The target was molybdenum cofactor biosynthesis protein B.

Target sequence: MAKGQNHHEKQVERVGCWVITVSDTRTPETDESGRSIQEGLEAHGHRVLLYRIIKDEPSQIRRLLEEARGDERVQAVILTGGTGISSRDTTYEVVHEFIDKELPGFGELFRWLSFQEVGPRAILSRATAGAMGGKLLFSLPGSSRAVTMALKELILPLLGHAVYELGKC

Starting binder sequence: REILSEYRVIHDGEIYLARYYEYKGRYYLVLYDGDKDEVGEDDLPINHNTYKNNATEEQILENLTLVLGTPPDKFEKIYEKQ

Backbone model:
């Protein structure tokens, strides 16, 4: 990288991450979205400390987030799935139980990018991000297209810097 | 699914089954809580990892070390496809 923009050089180089797919039906073989997150993080030099598929049940989501919050190695958690508006989509509500400082710009940019591809249907996506006890938490829709877009355009370019900012006491 | 190898993994007094398999040209390492005879077909993995190419035993151990936080106390191959 060319020298010159010192204010953008502060970042955590190897972020310890959890990848959680929330789905009643996916398996390791069919989880294209979770696999894309794992591959993208590793290609960017980050560590995937856990990659697990769980049912779309509030208690299972809550249990894993409690574990992640208490694990000193975990710096970021990325969930995919359960963010729509159906009665089965409970991830958004559970994630908000754990966010103590929301990053509303993430959801704004996600929906703006999604609007360019799907138009007004972007409104139905409740993608969000925030801080959870000094860790970064992302909640994404389950579709591979949405995950790939969010990862490439939003998460990977910012992850190291955002984690660095959360670690500043 | 074509199971290529399985390992008994012991870490901090806990026993795990690591199963390494191929499916449609991609390779999967799944980790289960419990020994092989305790893991049923309906049990969900507590972790998995994917590889584009056939992983070496060293790569499998590296992933398990990362997931568990430290190297396993025991990493014993209990099955290997002939």
């Amino acid at each position: 990288m060319a020298k010159g923009q010192n204010h953008h050089e502060k970042q955590v180089e190897r972020v310890g991450c959890w990848v959680i797919t929330v789905s009643d039906t996916r398996t390791p073989e069919t989880d294209e979205s979770g696999r894309s997150i794992q591959e993208g993080l590793e290609a960017h030099g980050h560590r995937v400390l856990l990659y697990r598929i769980i049912k779309d049940e509030p208690s299972q989501i809550r249990r894993l987030l409690e574990e992640a919050r208490g694990d000193e190695r975990v710096q970021a958690v990325i969930l995919t799935g359960g963010t729509g508006i159906s009665s089965r989509d409970t991830t958004y509500e559970v994630v908000h139980e754990f966010i103590d400082k929301e990053l509303p710009g993430f959801g704004e940019l996600f929906r703006w990018l999604s609007f360019q591809e799907v138009g007004p249907r972007a409104i139905l996506s409740r993608a969000t991000a925030g801080a959870m006890g000094g860790k970064l938490l992302f909640s994404l829709p389950g579709s591979s297209r949405a995950v790939t877009m969010a990862l490439k355009e939003l998460i990977l370019p910012l992850l190291g810097h955002a984690v660095y900012e959360l670690g500043k006491c | 699914r074509e199971i290529l190898s399985e390992y008994r993994v012991i870490h901090d007094g806990e026993i795990y089954l690591a199963r390494y398999y191929e499916y449609k040209g991609r390779y999967y390492l799944v980790l289960y809580d419990g020994d092989k005879d305790e893991v049923g077909e309906d049990d969900l993995p507590i972790n998995h990892n994917t590889y584009k190419n056939n992983a070496t035993e060293e790569q499998i151990l590296e992933n398990l070390t990362l997931v568990l936080g430290t190297p396993p106390d025991k990493f014993e191959k209990i099955y290997e496809k002939q």

All structures and binding outcomes below were computed rather than measured.

## Mutant 1

p.Arg26Met/p.Gly69Asn was expected to weaken binding greatly relative to the starting design, the initial reference. Binder Arg26, in strand 3, had formed a salt bridge with target Glu39 while lying against the like-charged Arg35, and loop residue Gly69 had grazed target Arg73. Methionine cannot form that bridge, but no reliable complex emerged to show which substitution mattered.

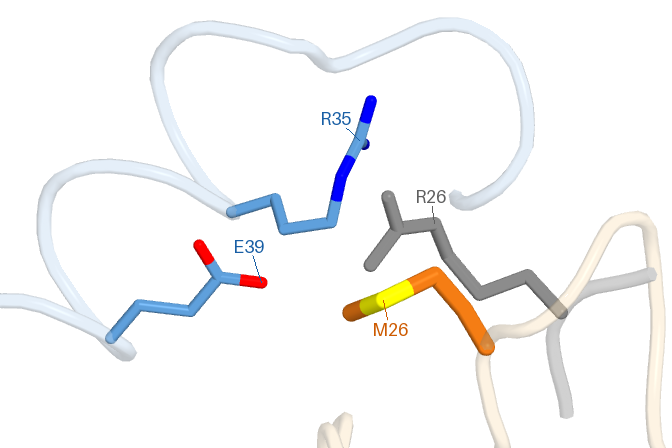
p.Arg26Met near target Arg35 and Glu39, with the old side chain gray, the new one orange and target residues blue. These views use one predicted model apiece and draw its polar contacts as dashes; the text goes by what most predictions agree on, which may be fewer bonds.

## Mutant 2

For p.Arg1Tyr/p.Tyr23Lys, predicted binding was far weaker than that of the reference. The binder's N-terminal salt bridge to target Glu29 gave way to marginal contact, and Lys23 in strand 2 rested against Glu29 without replacing it. Binder His48 also lost hydrogen bonds to target Tyr51.

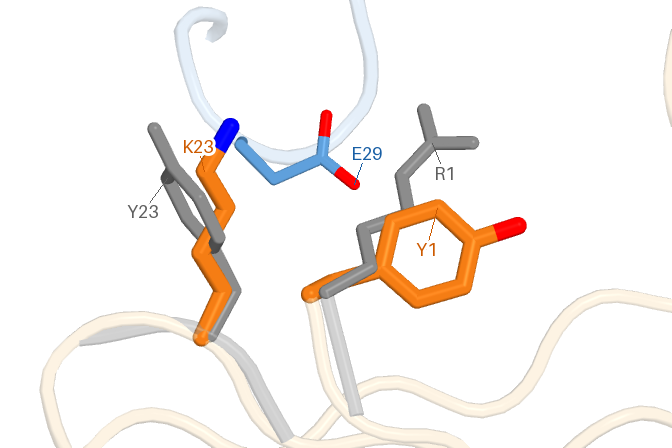
p.Arg1Tyr and p.Tyr23Lys beside target Glu29.

## Mutant 3

Once p.Tyr21Leu/p.Val30Met/p.Leu66Tyr was made, the modelled interaction was severely undermined. Leucine removed the strand 2 hydroxyl that had hydrogen-bonded to target Glu29. Larger residues replaced Val30, near target Pro28, and the helical Leu66, which had packed against target Arg47 and Leu49. Crowding was possible, but the mutant's placement was too uncertain to tell.

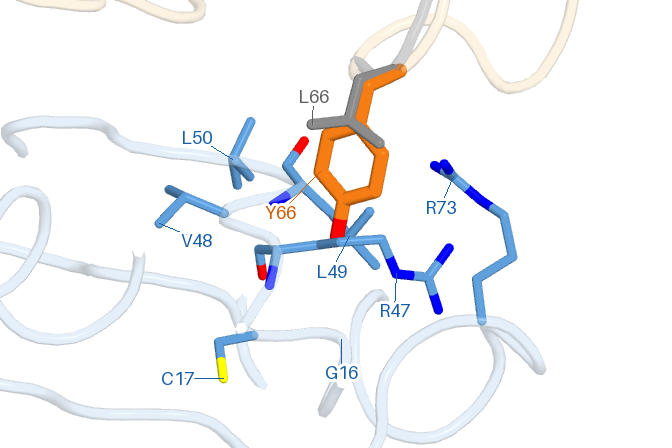
p.Leu66Tyr laid onto the reference pose, near target Arg47, Leu49 and Arg73.

## Mutant 4

Engineered into the reference, p.Arg1Trp/p.Tyr28Glu/p.Ile46Asn sharply loosened predicted binding and left no dependable pose. Binder Tyr28, in strand 3, had covered target Pro28 and Glu29. Glutamate there might have repelled Glu29, which also lost its partner Arg1. Ile46, in strand 4, had bonded to target Arg52 through its backbone.

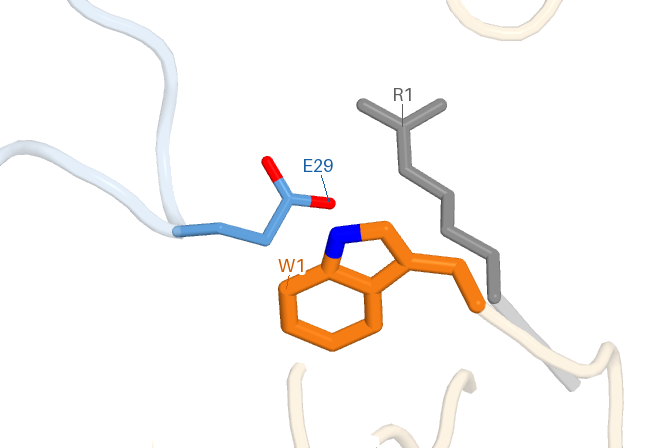
p.Arg1Trp laid onto the reference pose, beside target Glu29.

## Mutant 5

p.Arg1Tyr/p.Ile46Gln/p.Lys52Leu probably bound far more loosely than the reference, according to the model. It removed positive charges from binder loops facing target Glu29 and, more distantly, Glu39, and put a polar side chain near target Arg52. Without a credible docked structure, these effects could not be separated.

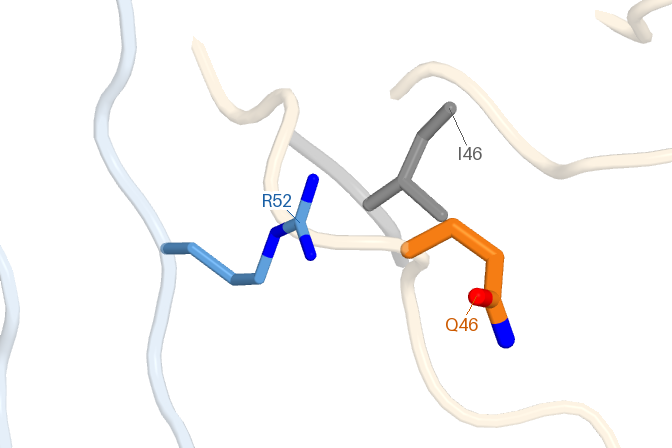
p.Ile46Gln laid onto the reference pose, beside target Arg52.

## Mutant 6

In the complex, p.Tyr23Arg/p.Tyr28Ile/p.Leu66Trp was predicted to reduce affinity greatly. Both binder tyrosines had lain against target Glu29, and tryptophan added bulk where Leu66 had met target Arg47 and Leu49. Altered packing at either site could have contributed, although the new contacts could not be established.

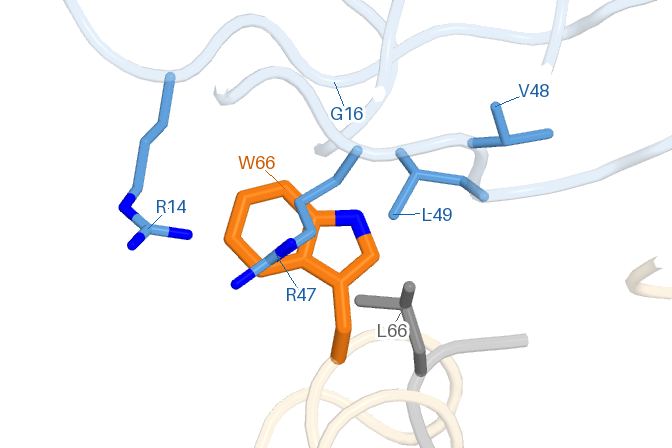
p.Leu66Trp near target Arg47, Val48 and Leu49.

## Mutant 7

p.Val39Asp/p.Leu66Asp was expected to weaken binding substantially. Binder Asp66 gained a salt bridge to target Arg47 and kept its backbone bond to Arg73, but neighboring Val67 lost its own bond to Arg73. A carboxylate against the hydrophobic target Leu49 may have cost more than the bridge returned. Binder loop position 39 made no lasting target contact in either form.

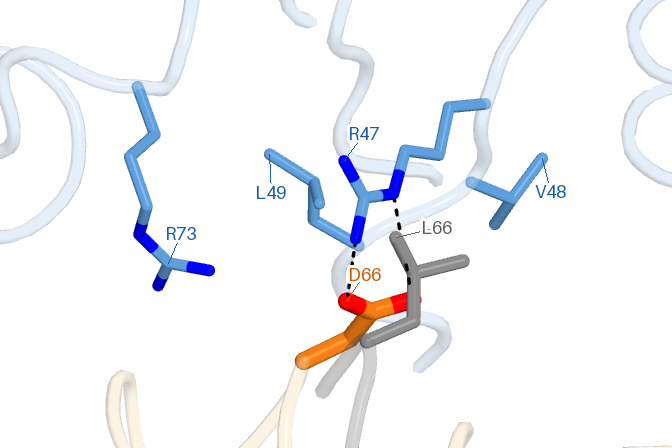
p.Leu66Asp among target Arg47, Leu49 and Arg73.

## Mutant 8

Computed binding of p.His48Phe/p.Thr50Pro fell far below that of the reference. In binder strand 4, Phe48 retained contact with target Pro28, Tyr51, Arg52 and Ile53 and the backbone pairing with Tyr51, but lacked histidine's side-chain hydrogen bonds. Pro50 lost threonine's bonds to target Gln38. Having no backbone NH, proline plausibly suited this strand poorly.

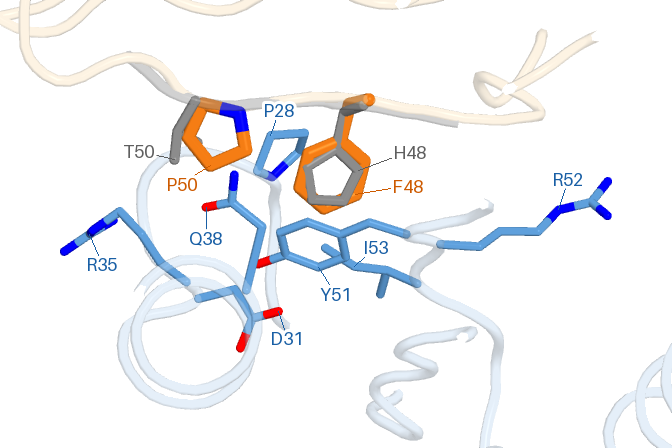
p.His48Phe and p.Thr50Pro against target Pro28, Arg35, Gln38 and Tyr51.

## Mutant 9

With p.Tyr28His/p.Val67Leu in place, the predicted interaction was badly undermined, and no trustworthy pose remained. Histidine offered a smaller, more polar ring to target Pro28 and Glu29. Binder Val67 had bonded to target Arg73 through its backbone, which leucine could also do, so the earlier contacts gave no clear explanation.

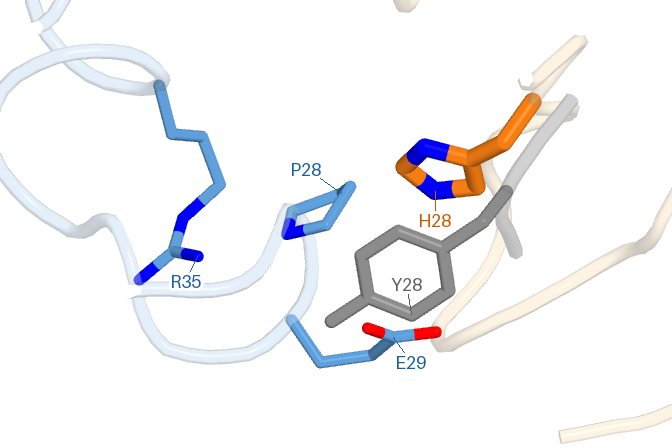
p.Tyr28His near target Pro28, Glu29 and Arg35.

## Mutant 10

Introducing p.Arg1Ile/p.Tyr28Gly/p.Asn49Lys roughly preserved predicted binding, and the reference was retained. Binder Ile1 merely packed against target Glu29, Gly28 lost contact, and Tyr21 and His48 each gave up hydrogen bonding. However, Val30 settled against target Pro28, and Lys49 in strand 4 exchanged a hydrogen bond to target Gln38 for a salt bridge to Glu42. These gains may have offset the losses; neither Arg1 nor a ring at position 28 appeared indispensable.

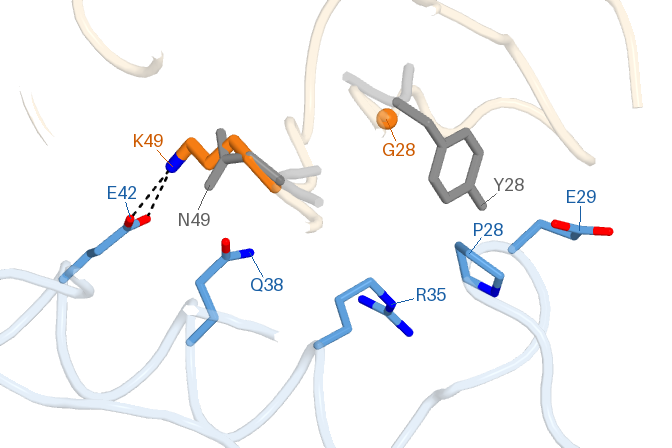
p.Tyr28Gly and p.Asn49Lys with target Pro28, Glu29, Gln38 and Glu42.

## Mutant 11

The prediction for p.Arg26Gln/p.Ile46Leu was probably looser binding than the reference. Binder Leu46 kept the backbone bond to target Arg52, whereas Gln26 lost the bridge to Glu39 and most contact with Arg35. This suggested that arginine's reach and charge outweighed repulsion from Arg35, although its substitution was not tested alone.

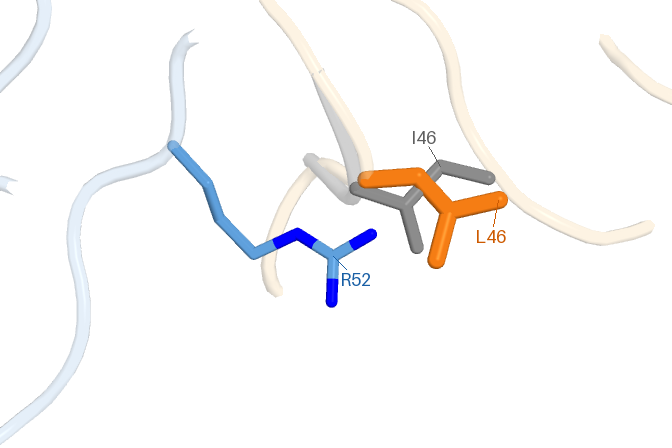
p.Ile46Leu beside target Arg52.

## Mutant 12

p.Tyr28Phe/p.Thr50Val was an affinity-enhancing change in the modelled complex and became the reference. Binder Phe28 still covered target Pro28 and Glu29. Val50 lost threonine's side-chain bond to target Gln38 but kept the backbone bond and the packing against Arg35. Each substitution removed a hydroxyl while conserving shape, perhaps lowering the cost of shedding water on binding.

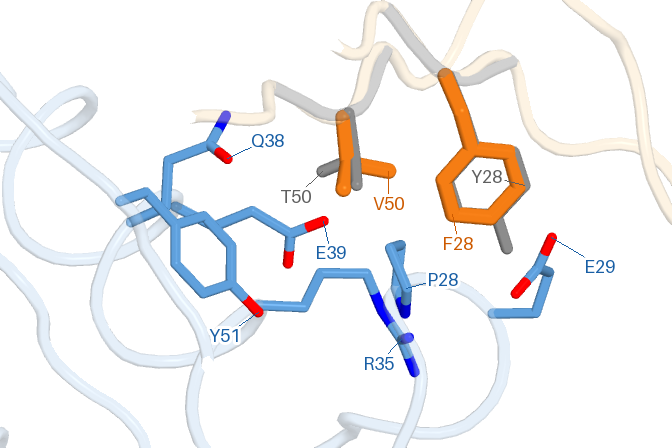
p.Tyr28Phe and p.Thr50Val facing target Pro28, Glu29, Arg35 and Gln38.

## Mutant 13

p.Val30Asn/p.Ile46Val/p.His48Leu was expected to improve binding and was carried forward. Binder Leu48 gave up histidine's side-chain hydrogen bonds and contact with target Arg52, yet still paired with the Tyr51 backbone and packed against Pro28, Tyr51 and Ile53. This largely nonpolar patch plausibly suited leucine. Binder Pro45 also gained contact with Pro28, while Asn30 stayed peripheral and Val46 kept its backbone bond to Arg52.

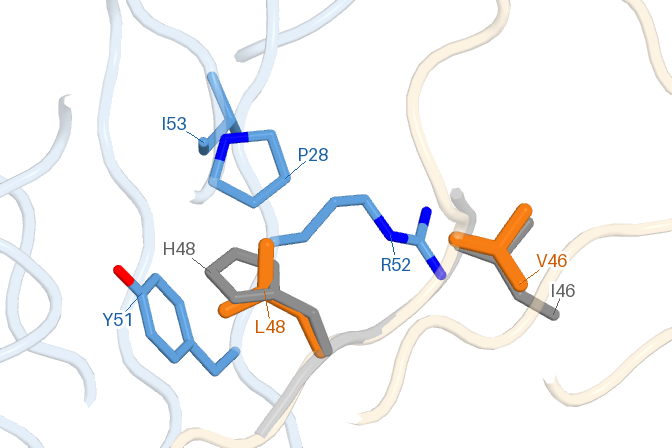
p.Ile46Val and p.His48Leu against target Pro28, Tyr51, Arg52 and Ile53.

## Mutant 14

For p.Asn30Ile/p.Asn47Ser, modelled binding was much weaker than that of the reference. Binder Asn47, in strand 4, had packed against target Leu50 and hydrogen-bonded to the Tyr51 backbone; the shorter serine scarcely reached either. Ile30 remained marginal, and Pro45 lost its packing against target Pro28. The loss at position 47 seemed the likelier cause.

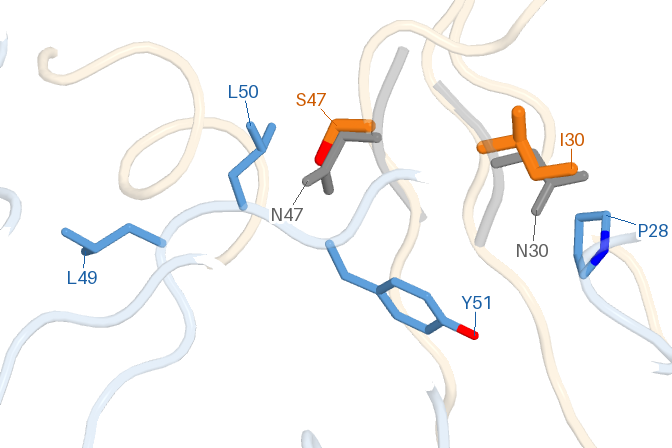
p.Asn30Ile and p.Asn47Ser near target Pro28, Leu50 and Tyr51.

## Mutant 15

Once p.Leu44Pro/p.Asn49Lys was made, the predicted interaction strengthened, and this mutant became the reference. As in mutant 10, binder Lys49 traded a hydrogen bond to target Gln38 for a salt bridge to Glu42, a plausible source of the gain. Loop residue Pro44 shed leucine's faint target contacts, and Pro45 eased away from target Pro28. An effect of proline on loop shape could not be excluded.

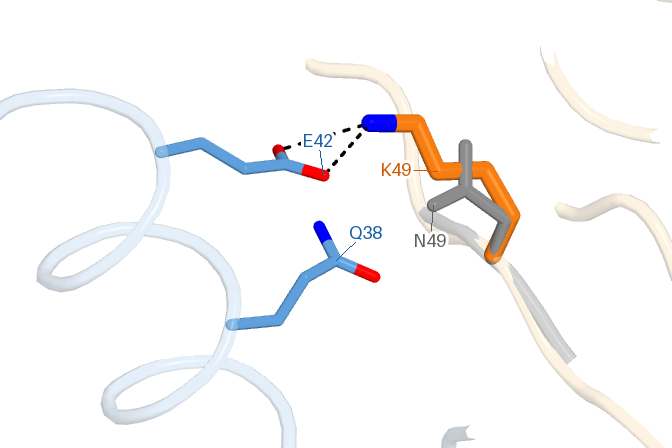
p.Asn49Lys with target Gln38 and Glu42.

## Mutant 16

Added to the reference, p.Val46Ile/p.Lys52Gln/p.Leu68Phe left predicted binding about the same and was not adopted. Binder Ile46 restored a backbone bond to target Arg52 that had faded in the reference, while Gln52 lost most of lysine's contact with target Glu39. Helical position 68 only brushed target Arg73 in either form. These small changes may have cancelled.

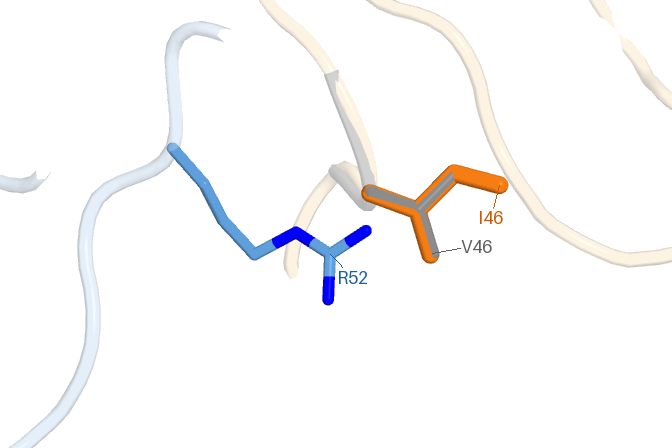
p.Val46Ile beside target Arg52.

## Mutant 17

The model flagged p.Pro45Ala/p.Leu48Tyr/p.Lys49Val as probably far looser than the reference. Binder Val49 could not bridge to target Glu42, and Ala45 lost proline's slight contacts. Tyr48 kept the backbone pairing and added contact with target Arg52, evidently without compensating. Like Phe48 earlier, it may have been too bulky, but neither ring was tested alone.

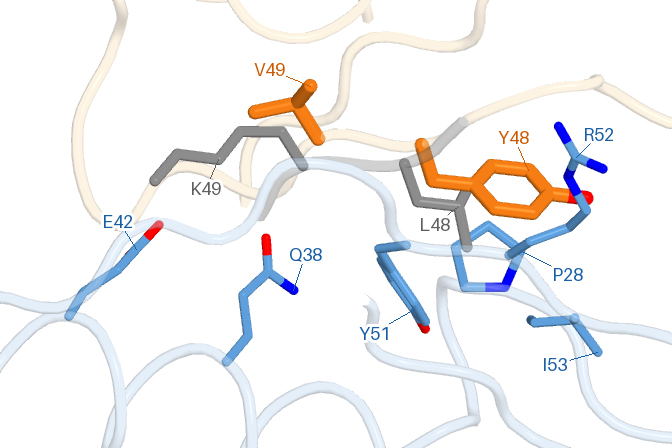
p.Leu48Tyr and p.Lys49Val with target Pro28, Glu42, Tyr51 and Ile53.

## Final design and target preferences

Mutant 15 was the best design, with a confidently modelled interface and far better predicted binding than the start. It carried p.Tyr28Phe/p.Val30Asn/p.Leu44Pro/p.Ile46Val/p.His48Leu/p.Asn49Lys/p.Thr50Val.

Final binder sequence: REILSEYRVIHDGEIYLARYYEYKGRYFLNLYDGDKDEVGEDDPPVNLKVYKNNATEEQILENLTLVLGTPPDKFEKIYEKQ

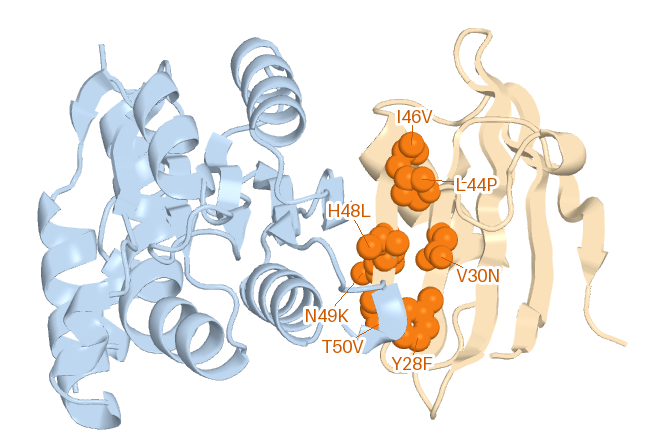
The final complex, with the target pale blue, the binder pale orange and side chains differing from the start as orange spheres.

The predictions favored a binder strand paired with the backbone of target Tyr51, with side chains matched to the neighboring surface. Position 47 suited an asparagine able to reach that backbone, and position 48 a leucine against target Pro28, Tyr51 and Ile53. Position 49 suited a lysine bridging to Glu42, and position 50 a valine against Arg35 with its backbone free to bond to Gln38.

Around this strand, the best model kept binder Arg1, Tyr21, Tyr23 and Phe28 at target Glu29, and Leu66 against Arg47 and Leu49, with the backbones of Leu66 and Val67 bonded to Arg73. Binder Arg26 remained against target Arg35, although its bridge to Glu39 was gone and Lys52 contacted that glutamate instead.

The predictions disfavored proline at binder position 50, serine at 47, large aromatic rings at 48, aromatic or acidic residues at 66, and replacement of Arg26. Because every mutant combined substitutions, each of these preferences remained an inference.